Researcher: The target is the RimJ/RimL family protein N-acetyltransferase from Rhizobium rhizoryzae.

Target sequence: MSMIAEPEVFRFLAGRPLNEKEAWSRLLMYMGHWSAYGYGFFAVFDRATGDYLGETGLAQFRRGIGSAFDDLDEAGWVFTRRAHGRGIAYEAASAVHVWYEQRWPKPTYCLVPAENPPSFRLADKLGYRKREDIQVMDDVTLMERDHS

Starting binder sequence: MEYPEKVIKKAKEILEAQKKVAKERGLDLSKVSVEERTEIGWNAFKEEIKSEEDFGQFMASLQLAKQLHEQQ

This is the structural model for those sequences.
Amino acid sequence: MSMIAEPEVFRFLAGRPLNEKEAWSRLLMYMGHWSAYGYGFFAVFDRATGDYLGETGLAQFRRGIGSAFDDLDEAGWVFTRRAHGRGIAYEAASAVHVWYEQRWPKPTYCLVPAENPPSFRLADKLGYRKREDIQVMDDVTLMERDHS
Amino acid sequence: MEYPEKVIKKAKEILEAQKKVAKERGLDLSKVSVEERTEIGWNAFKEEIKSEEDFGQFMASLQLAKQLHEQQ
């Protein structure tokens, strides 16, 4: 199953190419976040084949969730079908979280749509826990991870 | 090696395109914004991008081009 992280990701949901507006917006978000903050999303490649497998990272999306979360970064991930069932999503996201924590030792959060069990399982493996007491939007669960 | 060889090759091509356009404008590349460098790279290579995988590779190559420039 494809993972969707809003609004940081527009997708080849049906395998179609991005139109130019979509591609430009994604490039600016990607390059701009790294330029402005010094962190962002990492591209993930297969070491053996060089194939692009997806991306994962942490970013400030300015969701307006509330003062407890407004200064925290949001974790996200999008992986291609080639990455599924190989433990790659956990390996990549875990490595990125270790990298992030060494530089910014603070909690992070993620937003998981209710219809996305694989993302919930990944978030759980990464140490995120549900915050069901906080409602962000319909059919989305906020999960929080303390730094270690 | 942190990046695939094809990403490294494309990053060098992007950086060369950025340097060329900057020179044509009478500017050192260090004074060209990230937005403008991104636009130069995109315009130079967008016709090659046919898939999600091509796009992800291109994004990684753009970031590497920036890193290579910063090391000069």
């Amino acid at each position: 199953m494809s993972m969707i992280a809003e609004p940081e990701v527009f997708r080849f949901l049906a395998g179609r190419p991005l139109n130019e507006k979509e591609a430009w917006s994604r490039l600016l978000m990607y390059m701009g976040h790294w330029s402005a903050y010094g962190y962002g999303f990492f591209a993930v490649f297969d070491r053996a084949t060089g194939d692009y497998l997806g991306e994962t990272g942490l970013a400030q999306f300015r969701r307006g969730i509330g003062s407890a979360f407004d200064d925290l970064d949001e974790a996200g991930w999008v992986f291609t079908r080639r990455a599924h069932g190989r433990g790659i999503a956990y390996e990549a996201a875990s490595a990125v979280h270790v990298w992030y924590e060494q530089r910014w030792p603070k909690p992070t959060y993620c937003l998981v749509p209710a219809e996305n069990p694989p993302s919930f399982r990944l978030a759980d493996k990464l140490g995120y826990r549900k915050r069901e007491d906080i409602q962000v939007m319909d059919d989305v669960t906020l999960m929080e991870r303390d730094h270690s | 090696m942190e990046y695939p060889e094809k990403v490294i090759k494309k990053a060098k091509e992007i950086l060369e395109a950025q340097k060329k356009v900057a020179k044509e404008r009478g500017l050192d590349l260090s004074k060209v914004s990230v937005e403008e460098r991104t636009e130069i790279g995109w315009n130079a290579f967008k016709e090659e991008i046919k898939s999600e995988e091509d796009f992800g590779q291109f994004m990684a190559s753009l970031q590497l081009a920036k890193q290579l420039h910063e090391q000069q």

Modeller: Every structure and every change in binding here is a computed prediction, with no measurement to confirm it.

Researcher: The first step pairs E35R with E53Y. Binder E35 rests against target L28, while binder E53 touches target Y52 and forms a salt bridge with target R82. Could these replacements cost the binder some of its grip?

Modeller: Yes, the predicted grip loosens greatly, and no reliable bound structure emerges. Tyrosine cannot keep that salt bridge, which may matter, but the charge reversal at 35 could also be responsible. The starting design remains the baseline.

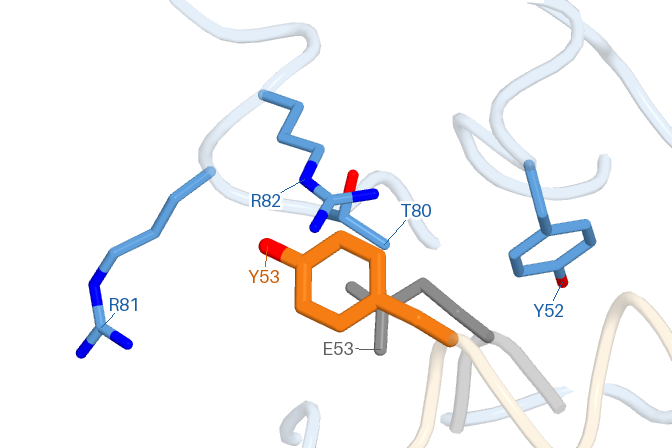
E53Y near target Y52, T80 and R82, with the old side chain gray, the new one orange and target residues blue. Each close-up shows one of several predicted models, with close polar atoms joined by dashes; a bond that most other predictions lack is treated as absent in the text.

Researcher: In binder helix 3, G56 grazes target Y52, F58 contacts target L27, and A60 meets target F45. Would G56Y, F58L and A60V together be a step backward?

Modeller: Yes, predicted binding worsens sharply, leaving no trustworthy pose. Added bulk at 56 and 60 may crowd the interface, though the smaller residue at 58 could contribute.

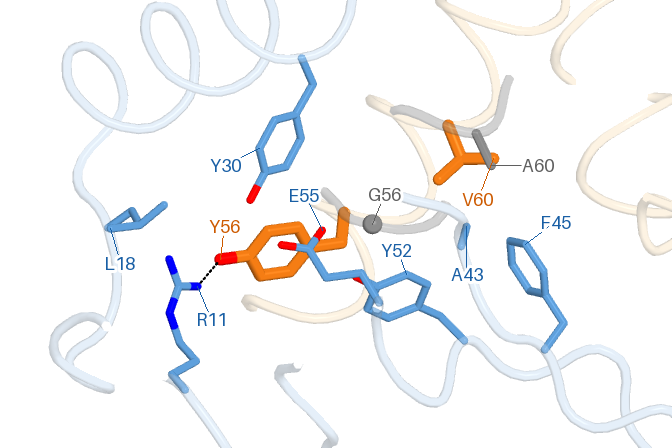
G56Y and A60V with target residues including Y30, F45, Y52 and E55.

Researcher: Binder E52, at the start of helix 3, lies against target F12. Evaluate the effect of E52P on affinity.

Modeller: Predicted affinity decreases. The proline only brushes target M3 and G15, and neighbouring binder E53 loses its salt bridge to target R82. Those lost contacts plausibly explain the decline.

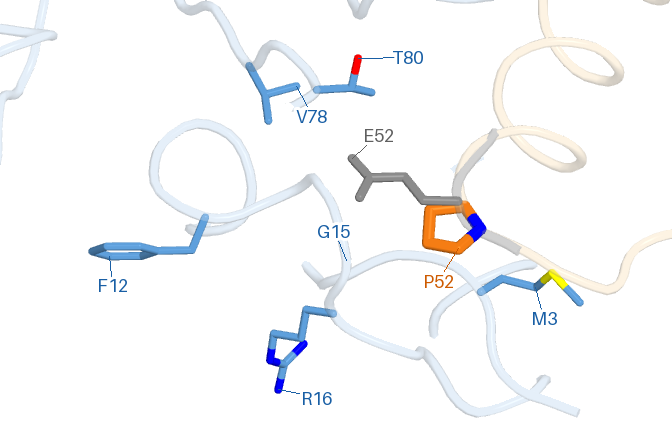
E52P with target residues including M3, F12 and G15.

Researcher: Could E52A with A60S weaken the grip? The original residues touch target F12 and F45, respectively.

Modeller: Yes, the modelled grip is far looser, and the binder has no dependable placement. Alanine shortens the reach at 52, and serine puts a hydroxyl against an aromatic ring. Either might be costly.

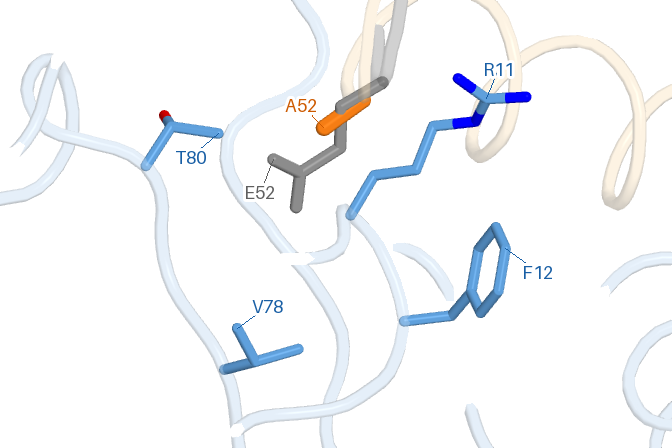
E52A beside target R11, F12, V78 and T80.

Researcher: Binder M59 sits against target R26, L27 and Y30, and binder Q63 against target Y30 and W34. Would M59L with Q63G set us back?

Modeller: Yes, a long way in the prediction, which yields no convincing complex. Glycine removes a contacting side chain and tends to destabilize helices, while branched leucine may fit less well than flexible methionine. Their effects cannot be separated.

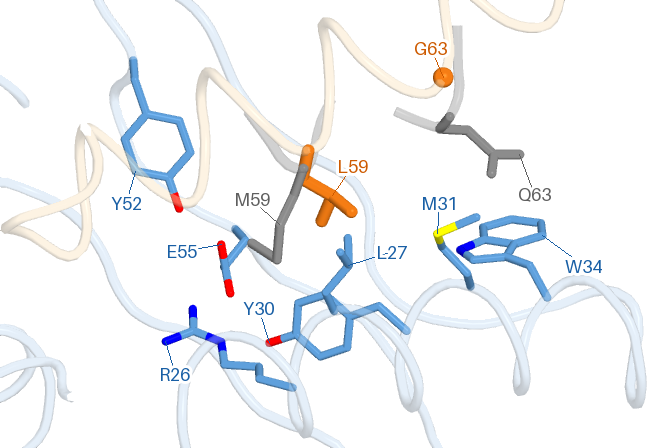
M59L and Q63G with target residues including R26, L27, Y30 and W34.

Researcher: Binder F55, in helix 3, nestles among target L18, A23, R26 and L27. How does F55Q affect affinity?

Modeller: Computed affinity falls, and the pose becomes uncertain. This patch is largely nonpolar, so it probably makes a poor home for glutamine's amide.

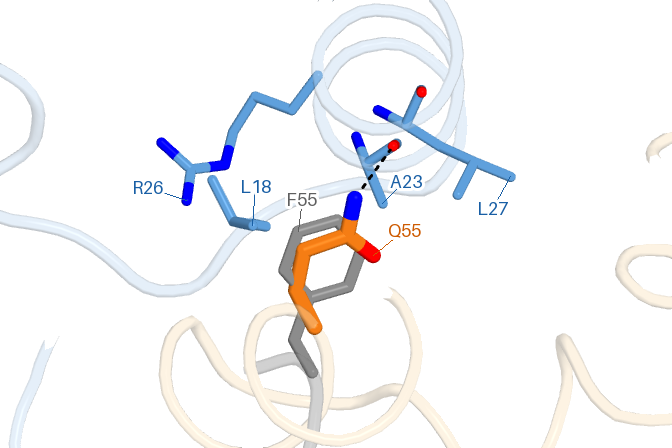
F55Q among target L18, A23, R26 and L27.

Researcher: Could F55L, in that same patch, cost the binder some grip?

Modeller: No, the predicted grip tightens. Leucine keeps contact with target A23 and R26 but gives up L18 and L27, so the contacts alone don't explain the gain. Together with the glutamine result, it suggests a site that favors a compact hydrophobic side chain. F55L enters the baseline.

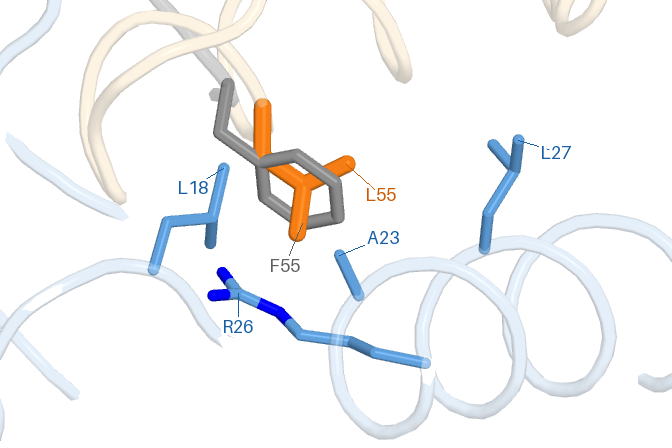
F55L among target L18, A23, R26 and L27.

Researcher: In this baseline, binder loop residue K50 just reaches target L18, and binder E52 forms a salt bridge with target R26. Would K50L with E52W be a step backward?

Modeller: Yes, binding is expected to worsen greatly, and no credible pose remains. Tryptophan forfeits the salt bridge and may be too bulky, but the leucine could share the blame.

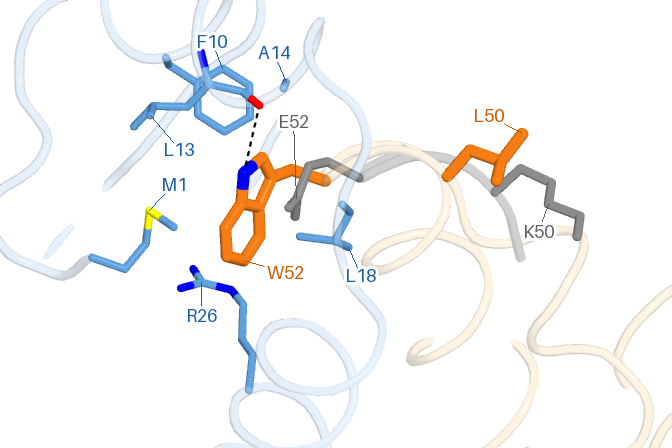
K50L and E52W with target residues including L13, L18 and R26.

Researcher: Binder W42, in helix 2, presses against target E20, W24 and L27. Evaluate the effect of W42F.

Modeller: There is no discernible effect on predicted affinity. Phenylalanine keeps those partners and adds target A23, so the smaller ring seems sufficient. Elsewhere, gains such as a salt bridge from binder E52 to target R16 come with losses such as binder M59's contact with target R26. The baseline is unchanged.

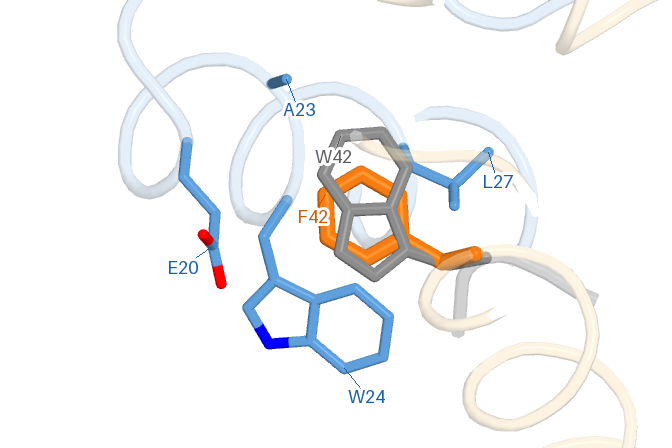
W42F beside target E20, A23, W24 and L27.

Researcher: The next step combines W42F, E52P and M59R. Binder W42 has the contacts just described, E52 pairs with target R26, and M59 touches target R26, L27 and Y30. Could the combination loosen the grip?

Modeller: No, the modelled grip tightens, and all three join the baseline. Binder F42 covers target E20, A23, W24 and L27, and P52 settles against target L18. Binder R59 lies along target Y30, hydrogen-bonds to the backbone of target F41 and forms a salt bridge with target E55.

Arginine is a tempting explanation, since its long chain can pack while its charged tip reaches polar partners. But it is not tested alone, and proline, unfavorable in the starting design, may behave differently in this setting.

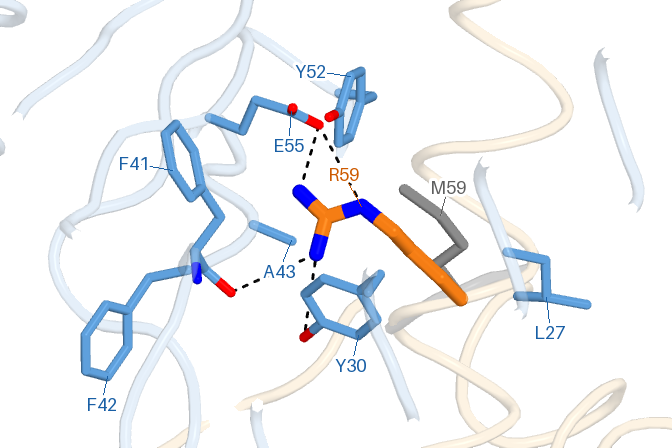
M59R with target residues including L27, Y30, F41 and E55.

Researcher: Would F42R and R59K, replacing that ring and that arginine, be a step backward?

Modeller: Yes, predicted binding deteriorates badly, with no reliable placement. Arginine at 42 brings charge to a mostly hydrophobic patch. Lysine at 59 keeps the charge but may not reach both target E55 and the F41 backbone. Either could account for the loss.

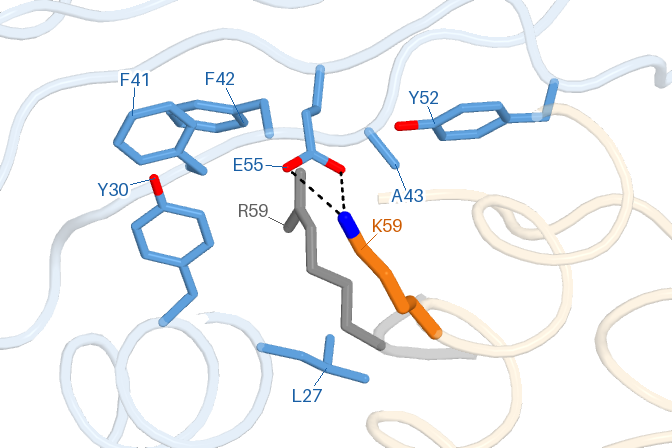
R59K with target residues including L27, Y30, F41 and E55.

Researcher: Binder G56 makes only glancing contact with target A43 and Y52. What does G56Y alone do to affinity?

Modeller: Computed affinity decreases steeply. The tyrosine does contact target Y52 and E55, hydrogen-bonding to the latter. However, binder L55 and F58 both lose target L27, and binder V34 loses target S35. The ring probably props the binder away from the surface, which would also fit the earlier step containing G56Y.

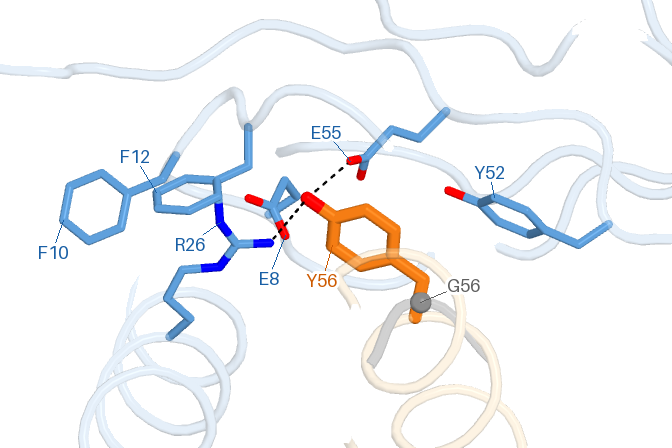
G56Y with target residues including R26, Y52 and E55.

Researcher: Binder S51, in the loop before helix 3, skims target L18, while binder K66 has no lasting target contact. Could S51H with K66E cost some grip?

Modeller: No, the grip is predicted to tighten, and both are carried forward. Binder H51 rests on target P17, and E66 brushes target M31. Binder E53 gains target T80, although V34 loses target S35. Laying a histidine ring against proline may help, but the charge reversal could matter too.

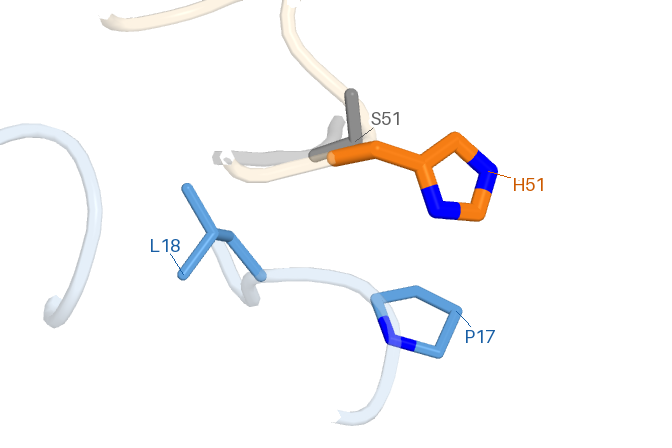
S51H beside target P17 and L18.

Researcher: Binder R37, in helix 2, has no persistent contact with the target. Would R37F be a step backward?

Modeller: No, the prediction is a step forward, and F37 joins the baseline. It makes no lasting target contact either, so any benefit appears indirect. Binder V34 gains contacts with target M31 and S35, and binder K6 gains a hydrogen bond to the backbone of target G50. Phenylalanine may steady the binder's own fold, though the contacts don't establish that.

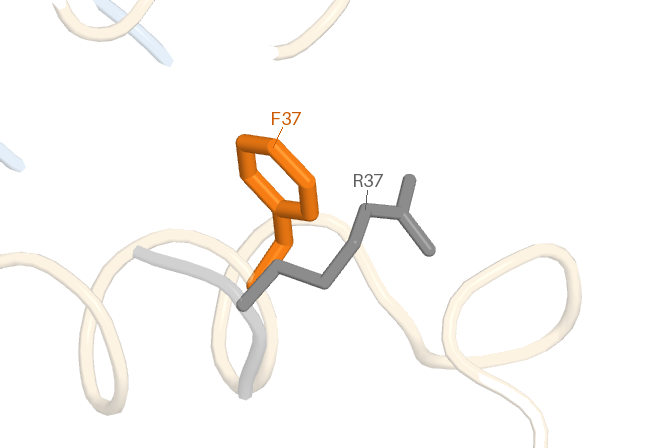
R37F, with no target residue close enough to be drawn.

Researcher: Binder E39, also in helix 2, lies against target W24. Evaluate the effect of E39D on affinity.

Modeller: Predicted affinity drops sharply, and no dependable pose is found. The charge is unchanged, so length may be what counts. Aspartate has one less methylene to lay against the tryptophan and is also less comfortable in a helix.

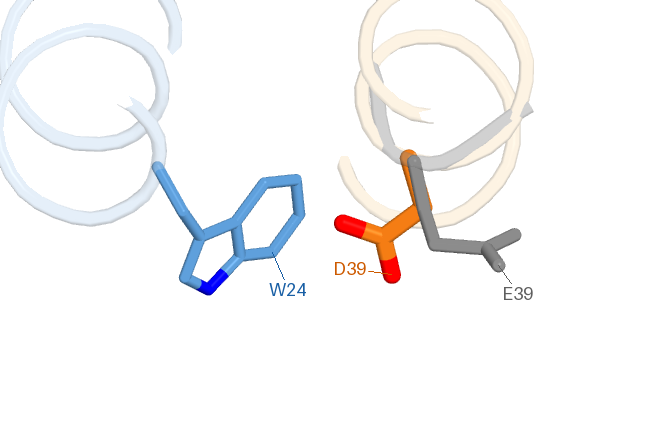
E39D beside target W24, with the variant laid onto the earlier design's pose.

Researcher: Binder P52 now touches target L13 and L18. Could P52V cost the binder some grip?

Modeller: Yes, the modelled grip loosens greatly, leaving the pose unresolved. Valine is similarly small and nonpolar, so in this baseline proline's rigid ring probably matters, perhaps by shaping the start of helix 3.

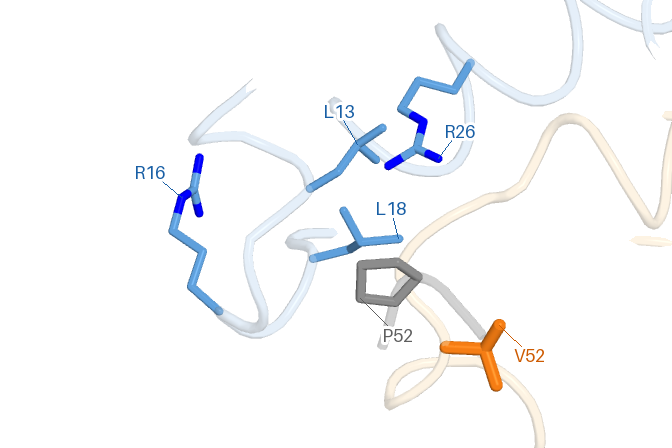
P52V near target L13, R16, L18 and R26, with the variant laid onto the earlier design's pose.

Researcher: Which design comes out best overall?

Modeller: The one carrying R37F, W42F, S51H, E52P, F55L, M59R and K66E. It is predicted to bind far better than the start, with a confidently modelled interface.

Final binder sequence: MEYPEKVIKKAKEILEAQKKVAKERGLDLSKVSVEEFTEIGFNAFKEEIKHPEDLGQFRASLQLAEQLHEQQ

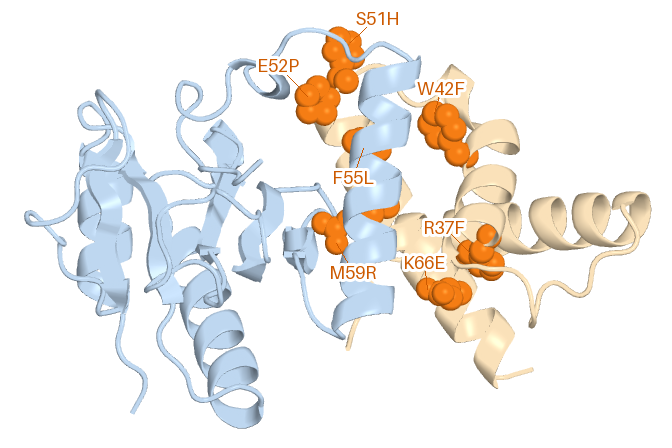
The whole final complex, with the target pale blue, the binder pale orange and side chains that differ from the start as orange spheres.

Researcher: What does this target want from a binder?

Modeller: The predictions favor largely nonpolar coverage of the target helix bearing W24, L27, L28 and M31, supplied by binder V34, T38, F42, L55, F58 and L62. Either aromatic ring tried serves at 42, leucine does best at 55, and glutamate is preferred to aspartate at 39. Binder P4, V7 and A60 cover target F45, while H51 and P52 meet the stretch around target P17 and L18.

Around that packing, the favored design places complementary charges: binder R59 with target E55, E53 with target R82, K46 with target E20, and K6 with target D51. Away from the interface, phenylalanine is favored at binder position 37.

The predictions argue against a bulky ring at binder position 56, a polar amide at 55, a shortened acid at 39, and valine in place of the established proline at 52. Charge at 42 and losing the glutamate at 53 are also suspect, though each is tried only alongside another replacement.